The target is a DUF1642 domain-containing protein from Bacillaceae, or possibly one domain of it: MKKVKVRASQAQMIENHRNAFETLMLKRMDENCGTVLDDVRVYDVARAFFIGYEVEPEFKVGDWVVYEQGNVGQYGDKPIVLKNPVVRHATPEEIAQEKERRWWKLHGREVWELKQGDILRRPEDEHTMVVTSVGRAEDMTVVNYEGDDYVYFCDVKKEYKVSSFAENRLDVNPNE

The starting design was a 63-residue minibinder: MKIKLKEIDEGAYKSLGIDPNIEVFYVQLDEERAILFILDKKNRKVSYKEVPLEEVLELIKKQ

A model of the two together, with the target as the first chain:
């Protein structure tokens, strides 16, 4: 016989009412005051109570989650080392930041780690610059570029994208 | 009053046409036993009783 599948919170509610089935069912039937069982059919609540249930995972493989150490990843993506349990689902902003981090990492970089020879492009007006260094102008971090000029790093992050990483330029050079 | 049982997924039944506030269904426990449930939404009453499966099958036949 196929058991009803329920979430952990639903299982808890069922177990809290083991000696109070009538109360459990009345709460489920209440159209004015919702419970965690509202998405379980009435006869499935009865089946779960008298026959039993299986607890479905709260997190599914592929879900974006936050781990206790604060890092973001996909559930079941790789073996979880002990002491790094899942805390919650990640927000859209956390997902975007992690995807950005992975994109930089794919190119051997930390997030916004610029190097001499990187080519940046501003999509708004197609302004380009070839990075010479990252430095300071007074108390502000700047990106210096060819032509002895600079842009504030905060503006670079908002307005520019990497068009070509320095090492990729070398990768397309003909054999010599 | 005659309670009309209607099969709903995996042996569940629901009363039709007699009283919209009454819901009737059963859960099969094993080859010989079931629990018959009668839910009364208006009076906020839940009644249930273990019955022989044969008794439930007889109710189905009469519909």
């Amino acid at each position: 016989m196929k058991k009803v599948k329920v979430r952990a919170s639903q299982a808890q509610m069922i177990e809290n009412h083991r000696n109070a089935f009538e109360t459990l069912m009345l709460k489920r039937m209440d159209e004015n005051c919702g419970t965690v069982l509202d998405d379980v059919r009435v006869y499935d609540v009865a089946r779960a109570f008298f026959i039993g249930y299986e607890v479905e995972p709260e997190f599914k493989v592929g879900d974006w989650v936050v781990y206790e150490q604060g890092n973001v990843g996909q559930y079941g993506d790789k073996p979880i080392v002990l002491k790094n349990p899942v805390v919650r689902h990640a927000t859209p902003e956390e997902i975007a930041q992690e995807k950005e981090r992975r994109w930089w990492k794919l190119h051997g970089r930390e997030v916004w780690e610029l190097k001499q020879g990187d080519i940046l492009r501003r999509p708004e007006d197609e302004h380009t610059m070839v990075v010479t260094s990252v430095g300071r102008a007074e108390d502000m971090t700047v990106v210096n570029y060819e032509g002895d000029d600079y842009v504030y790093f905060c503006d670079v992050k908002k307005e520019y994208k990497v068009s070509s990483f320095a090492e990729n330029r070398l990768d397309v050079n003909p054999n010599e | 009053m005659k309670i009309k049982l209607k099969e709903i997924d995996e042996g569940a039944y629901k009363s039709l046409g007699i009283d919209p506030n009454i819901e009737v269904f059963y859960v099969q426990l094993d080859e010989e036993r079931a629990i018959l449930f009668i839910l009364d939404k208006k009076n906020r009453k839940v009644s249930y009783k273990e019955v022989p499966l044969e008794e439930v099958l007889e109710l189905i036949k009469k519909q």

The site was largely helical, with target F21, M25, L26, M29, V42, Y43, A46, F50 and I51 forming a nonpolar surface among the charged E22, R41, D44 and R47. The binder laid its strands across it, presenting A12, F25, V27, I35, F37, L39, V46 and Y48, while its D9 formed a salt bridge with target R41. All structures and binding outcomes here are computed predictions, not measurements.

The Y48F variant was predicted to bind about as tightly as the start, which stayed the best design so far. Without the hydroxyl, the ring lost contact with target E22 but still lay against F21 and F50, suggesting that the hydroxyl added little.

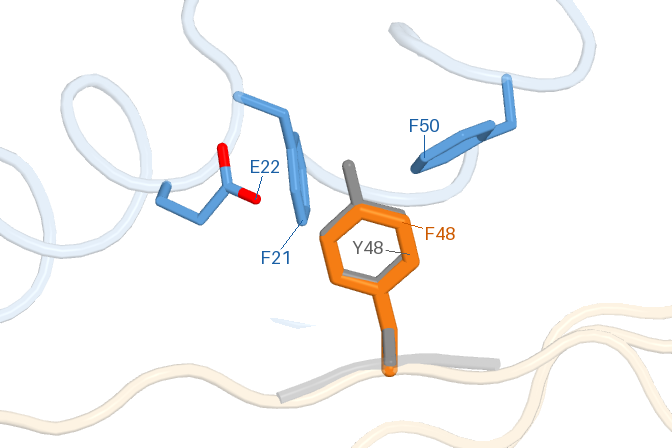
Y48F beside target F21, E22 and F50, with the old side chain gray, the new one orange and target residues blue. Each close-up shows one of several predicted models, with close polar atoms joined by dashes; the text goes by what most predictions agree on, which may be fewer bonds.

V27D+V46I was predicted to bind much more weakly and could not be placed reliably. Binder V27 had touched target A46, R47 and I51, and binder V46 had touched E22, M25 and L26. Burying an aspartate was probably costly, although the larger isoleucine may have contributed.

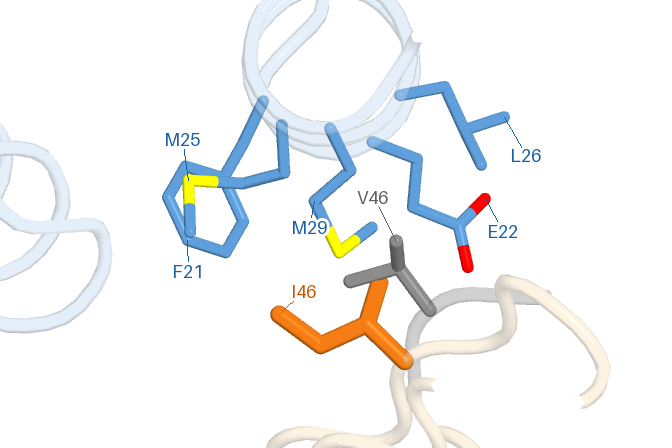
V46I with target F21, E22, M25, L26 and M29.

With E23R, predicted binding was also much weaker, and the pose became uncertain. Binder E23 had no steady contact with the target, so the contacts do not explain the effect of this charge reversal.

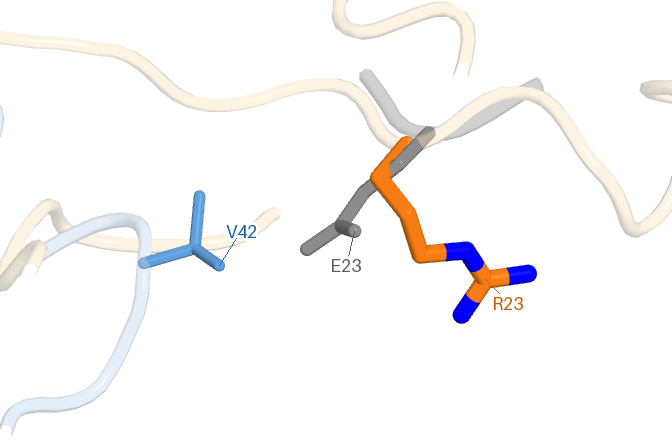
E23R near target V42, laid onto the earlier design's pose.

The F37K+K41G variant was predicted to bind far more weakly, with no dependable model of the complex. Binder F37 had rested on target F21, A46 and F50, a poor environment for a charged lysine. Binder K41 had made no lasting contact, though glycine could have loosened its loop.

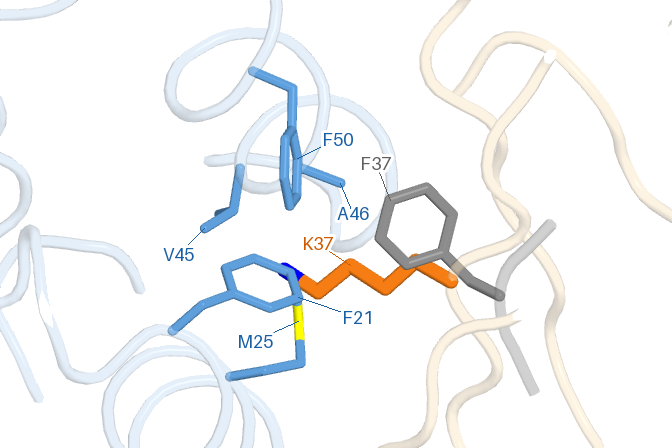
F37K among target F21, M25, A46 and F50, laid onto the earlier design's pose.

F25M was predicted to bind much more weakly and left the binder's position in doubt. Its phenylalanine had covered target V42, Y43 and A46. Methionine is also hydrophobic, so the patch seemed to need the breadth or rigidity of the ring.

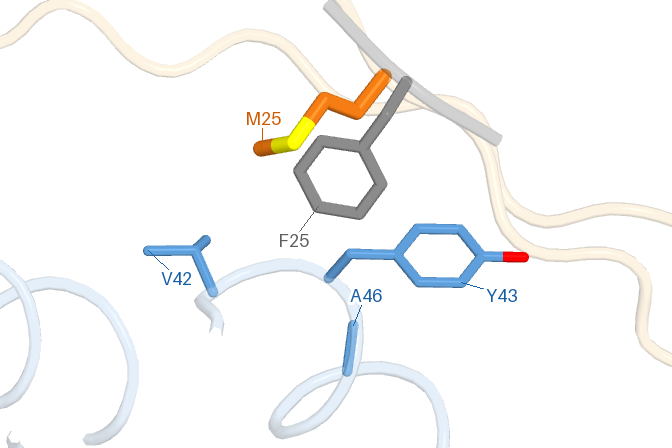
F25M against target V42, Y43 and A46.

For D9E+Y48K, the prediction was weaker binding. Binder E9 kept the salt bridge to target R41 and reached Y43, but came close to the like-charged D44. Binder K48 still touched target F21 and F50 and formed a salt bridge with E22. That new ion pair apparently did not offset the lost ring, the nearby repulsion, or both.

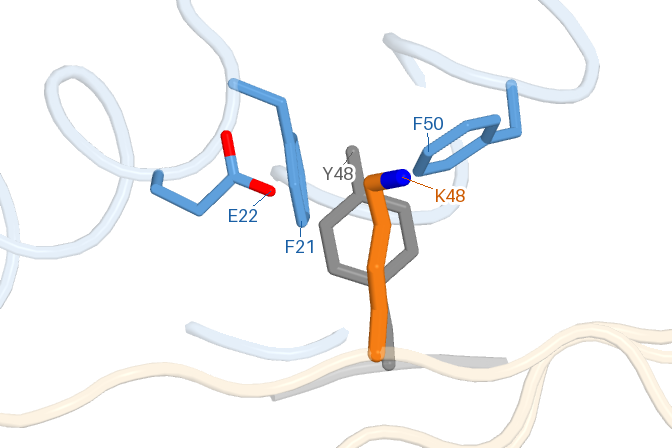
Y48K with target F21, E22 and F50.

V46Y was predicted to bind far more weakly, and no reliable pose emerged. The binder's valine had fitted against target E22, M25 and L26, where a tyrosine was probably too bulky.

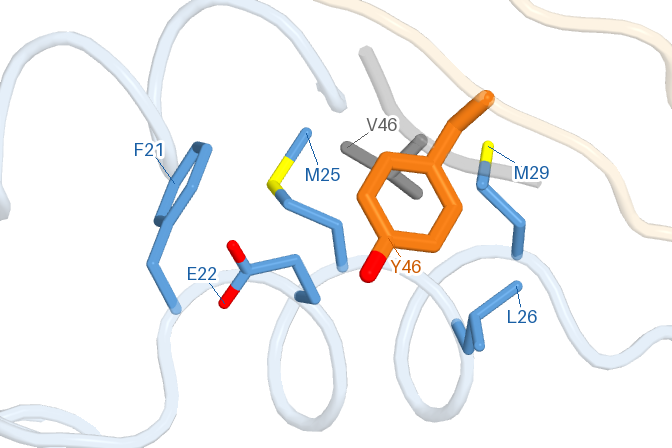
V46Y beside target F21, E22, M25, L26 and M29.

Much weaker binding was predicted for V27A+F37R, again without a trustworthy pose. The pair shortened the binder side chain facing target A46, R47 and I51 and put a charge where the ring had met F21, A46 and F50. Either could have undermined the hydrophobic packing.

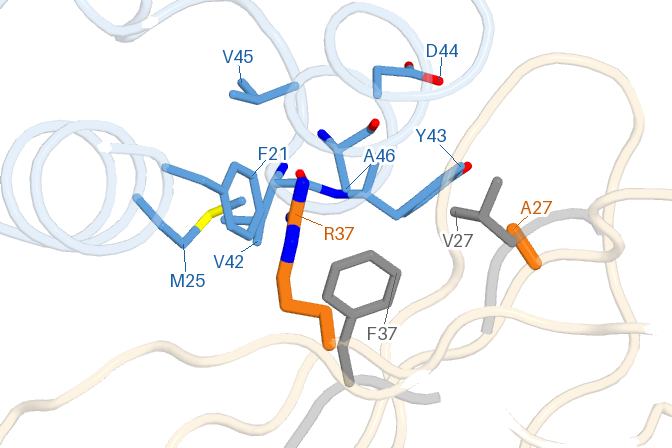
V27A+F37R near target F21, M25, V42, Y43 and A46, laid onto the earlier design's pose.

The V27W+L29Y variant was predicted to bind more weakly. The tryptophan kept the valine's partners and added target M1 and Y43, while binder Y29 settled on F50, which the leucine had only grazed. Binder F37 gained target M25 and binder V46 gained M29, but binder F25 lost V42 and A46, and F37 lost F50. The larger side chains may have shifted the sheet out of its close fit.

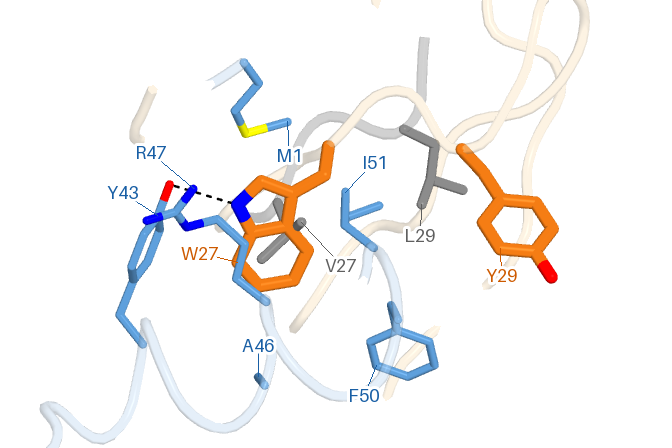
V27W+L29Y with target M1, Y43, A46, R47, F50 and I51.

F37R alone was predicted to bind much more weakly and gave no convincing complex. Putting arginine in place of the ring over target F21, A46 and F50 was thus damaging without any change at binder position 27, probably because it traded nonpolar packing for a buried charge.

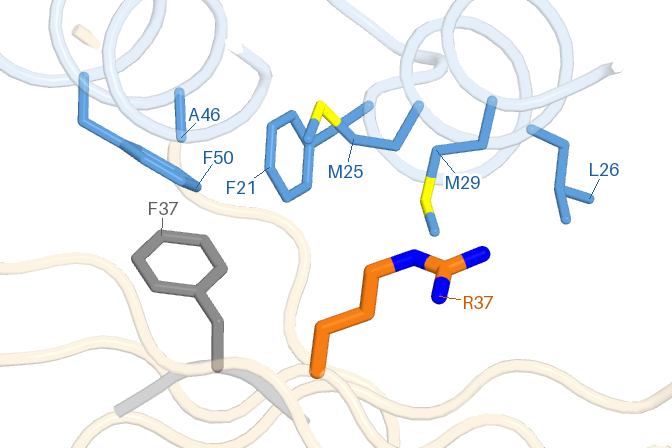
F37R among target F21, M25, A46 and F50.

F25H+V46Y was likewise predicted to bind far more weakly, with its placement unresolved. Histidine put a smaller, polar ring at the position facing target V42, Y43 and A46. Since V46Y alone had a similar outcome, the histidine's own effect could not be judged.

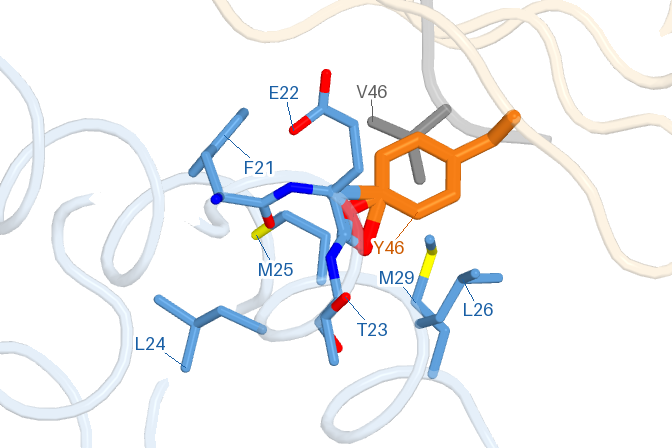
V46Y from this pair, with target F21, E22, M25, L26 and M29.

The L39I variant was predicted to bind more weakly. Leucine had touched target M25 and M29, whereas isoleucine, which branches nearer the backbone, kept only M29. A new salt bridge between binder R44 and target D30 did not appear to compensate.

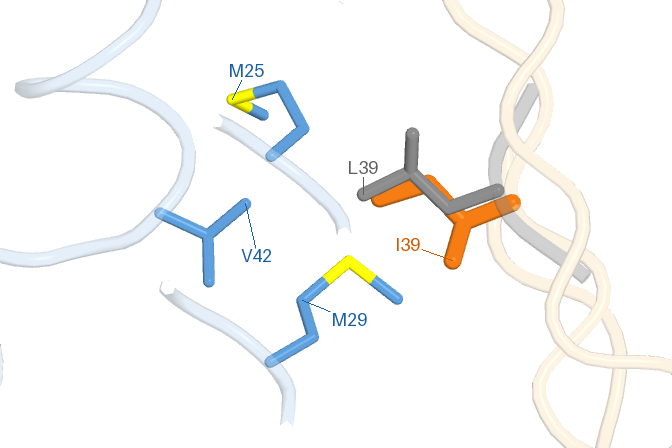
L39I near target M25, M29 and V42.

I8Q left predicted binding about the same, so the start remained the best design so far. The binder's isoleucine had no steady partner, and the glutamine only brushed target R41 and Y43, consistent with a position at the rim.

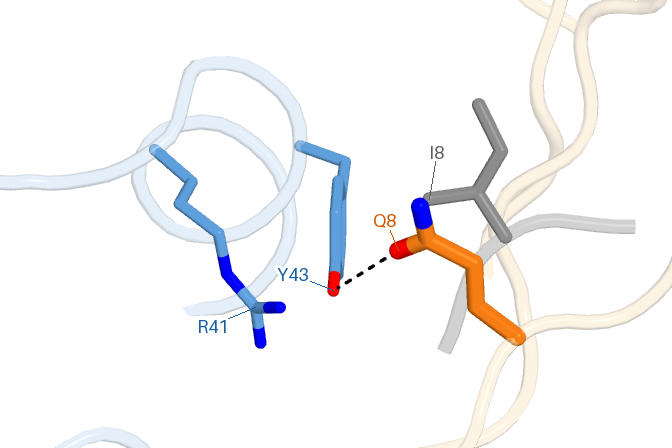
I8Q beside target R41 and Y43.

I8V+L29Y was predicted to bind more tightly and became the best design so far. Binder V8 now rested on target Y43, and Y29 on I51. Target R47 gained a salt bridge from binder D9 and a backbone hydrogen bond with binder E10, although D9 also approached the like-charged D44. Binder F25 lost target V42 and A46, and V27 lost I51. A closer seating of the first strand may explain the gain, but neither mutation was tested alone.

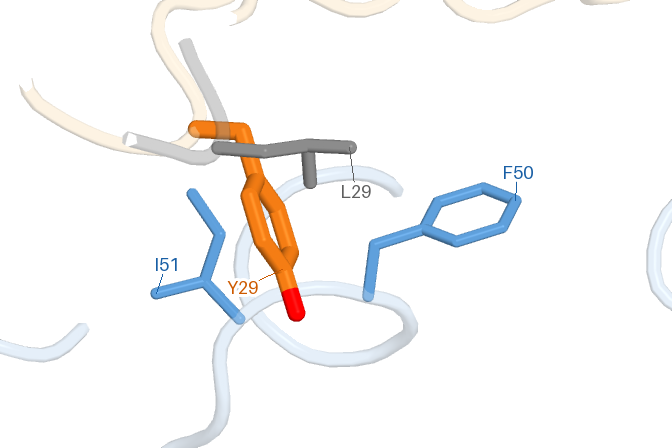
L29Y with target F50 and I51.

On this new background, V8L+A12N was predicted to bind much more weakly. Binder L8 lost the valine's contact with target Y43, while N12 still touched that ring. The hydrogen bond between binder E10 and target R47 disappeared, even as binder F25 and V27 regained their earlier partners. Either larger side chain could have displaced this edge of the binder.

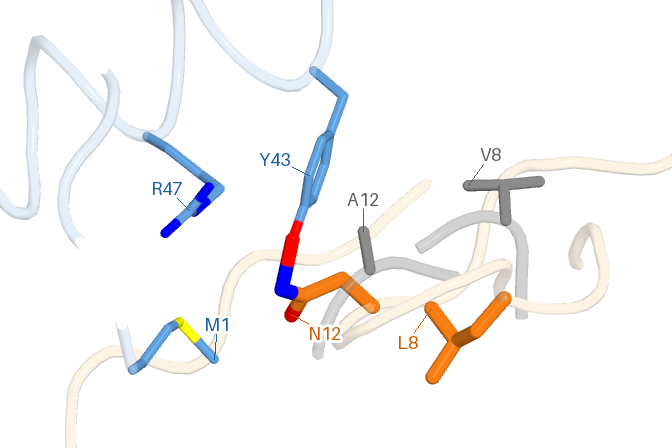
V8L+A12N near target M1, Y43 and R47.

Adding V27I to the best design so far gave a variant predicted to bind more tightly, and it was carried forward. The valine had been touching only target R47; isoleucine reached A46 as well, and binder F25 recovered target V42 and A46. One extra methylene seemed to fill the space while letting the neighboring ring sit down.

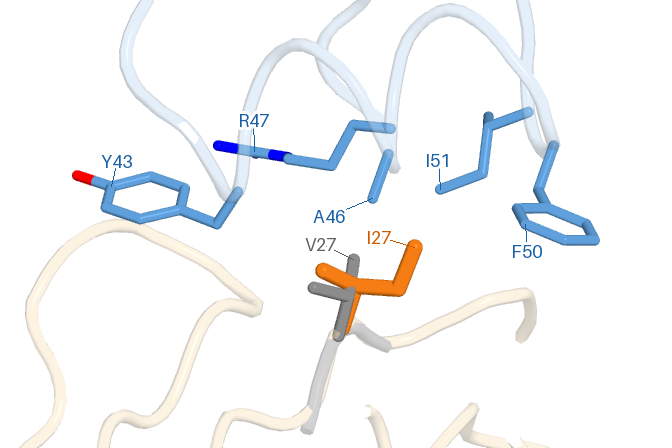
V27I among target Y43, A46, R47, F50 and I51.

From there, Y29M+L39N was predicted to bind far more weakly. Binder Y29 had by then only skimmed target M1, F50 and I51, and its replacement lay on F50. Binder N39 kept target M29 but lost M25, and binder A12 lost target Y43. The loss of M25 echoed L39I and suggested a poor fit for the short, polar asparagine, though Y29M may have shared the cost.

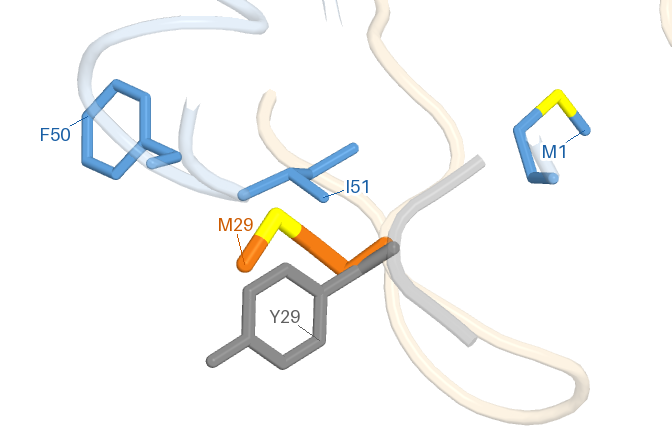
Y29M beside target M1, F50 and I51.

The best design overall carried I8V+V27I+L29Y, had a confidently modelled interface and was predicted to bind much more tightly than the start: MKIKLKEVDEGAYKSLGIDPNIEVFYIQYDEERAILFILDKKNRKVSYKEVPLEEVLELIKKQ

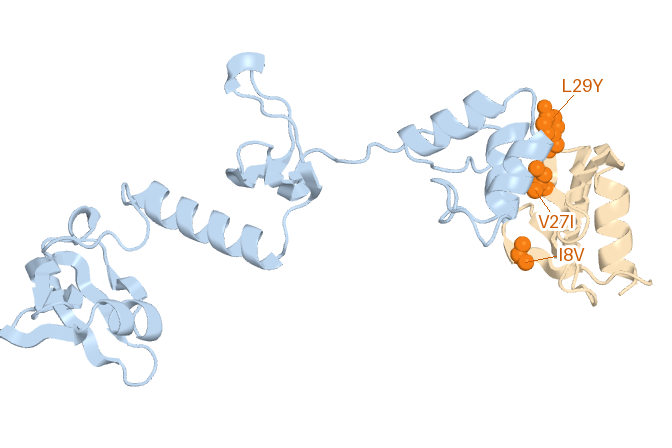
The final complex, with the target pale blue, the binder pale orange and side chains that differ from the start shown as orange spheres.

For this target, the predictions favor a closely fitted hydrophobic sheet. It is carried by binder F25 over target V42, Y43 and A46, and binder F37 over F21, A46 and F50, with I35 also on F50. Around these rings, the preferred side chains are isoleucine at binder position 27, leucine at 39 to span target M25 and M29, and a compact valine at 46. Either tyrosine or phenylalanine serves at 48.

At the edge, the predictions favor small binder residues at 8 and 12 against target Y43, with V8 supported only alongside Y29. They also favor keeping binder D9, which in the final model formed salt bridges with target K2, R41 and R47, and the backbone hydrogen bond from binder E10 to R47. They argue against a positive charge at binder position 37, methionine at 25, a large ring at 46, isoleucine at 39 and arginine at 23, and less certainly against aspartate or tryptophan at 27.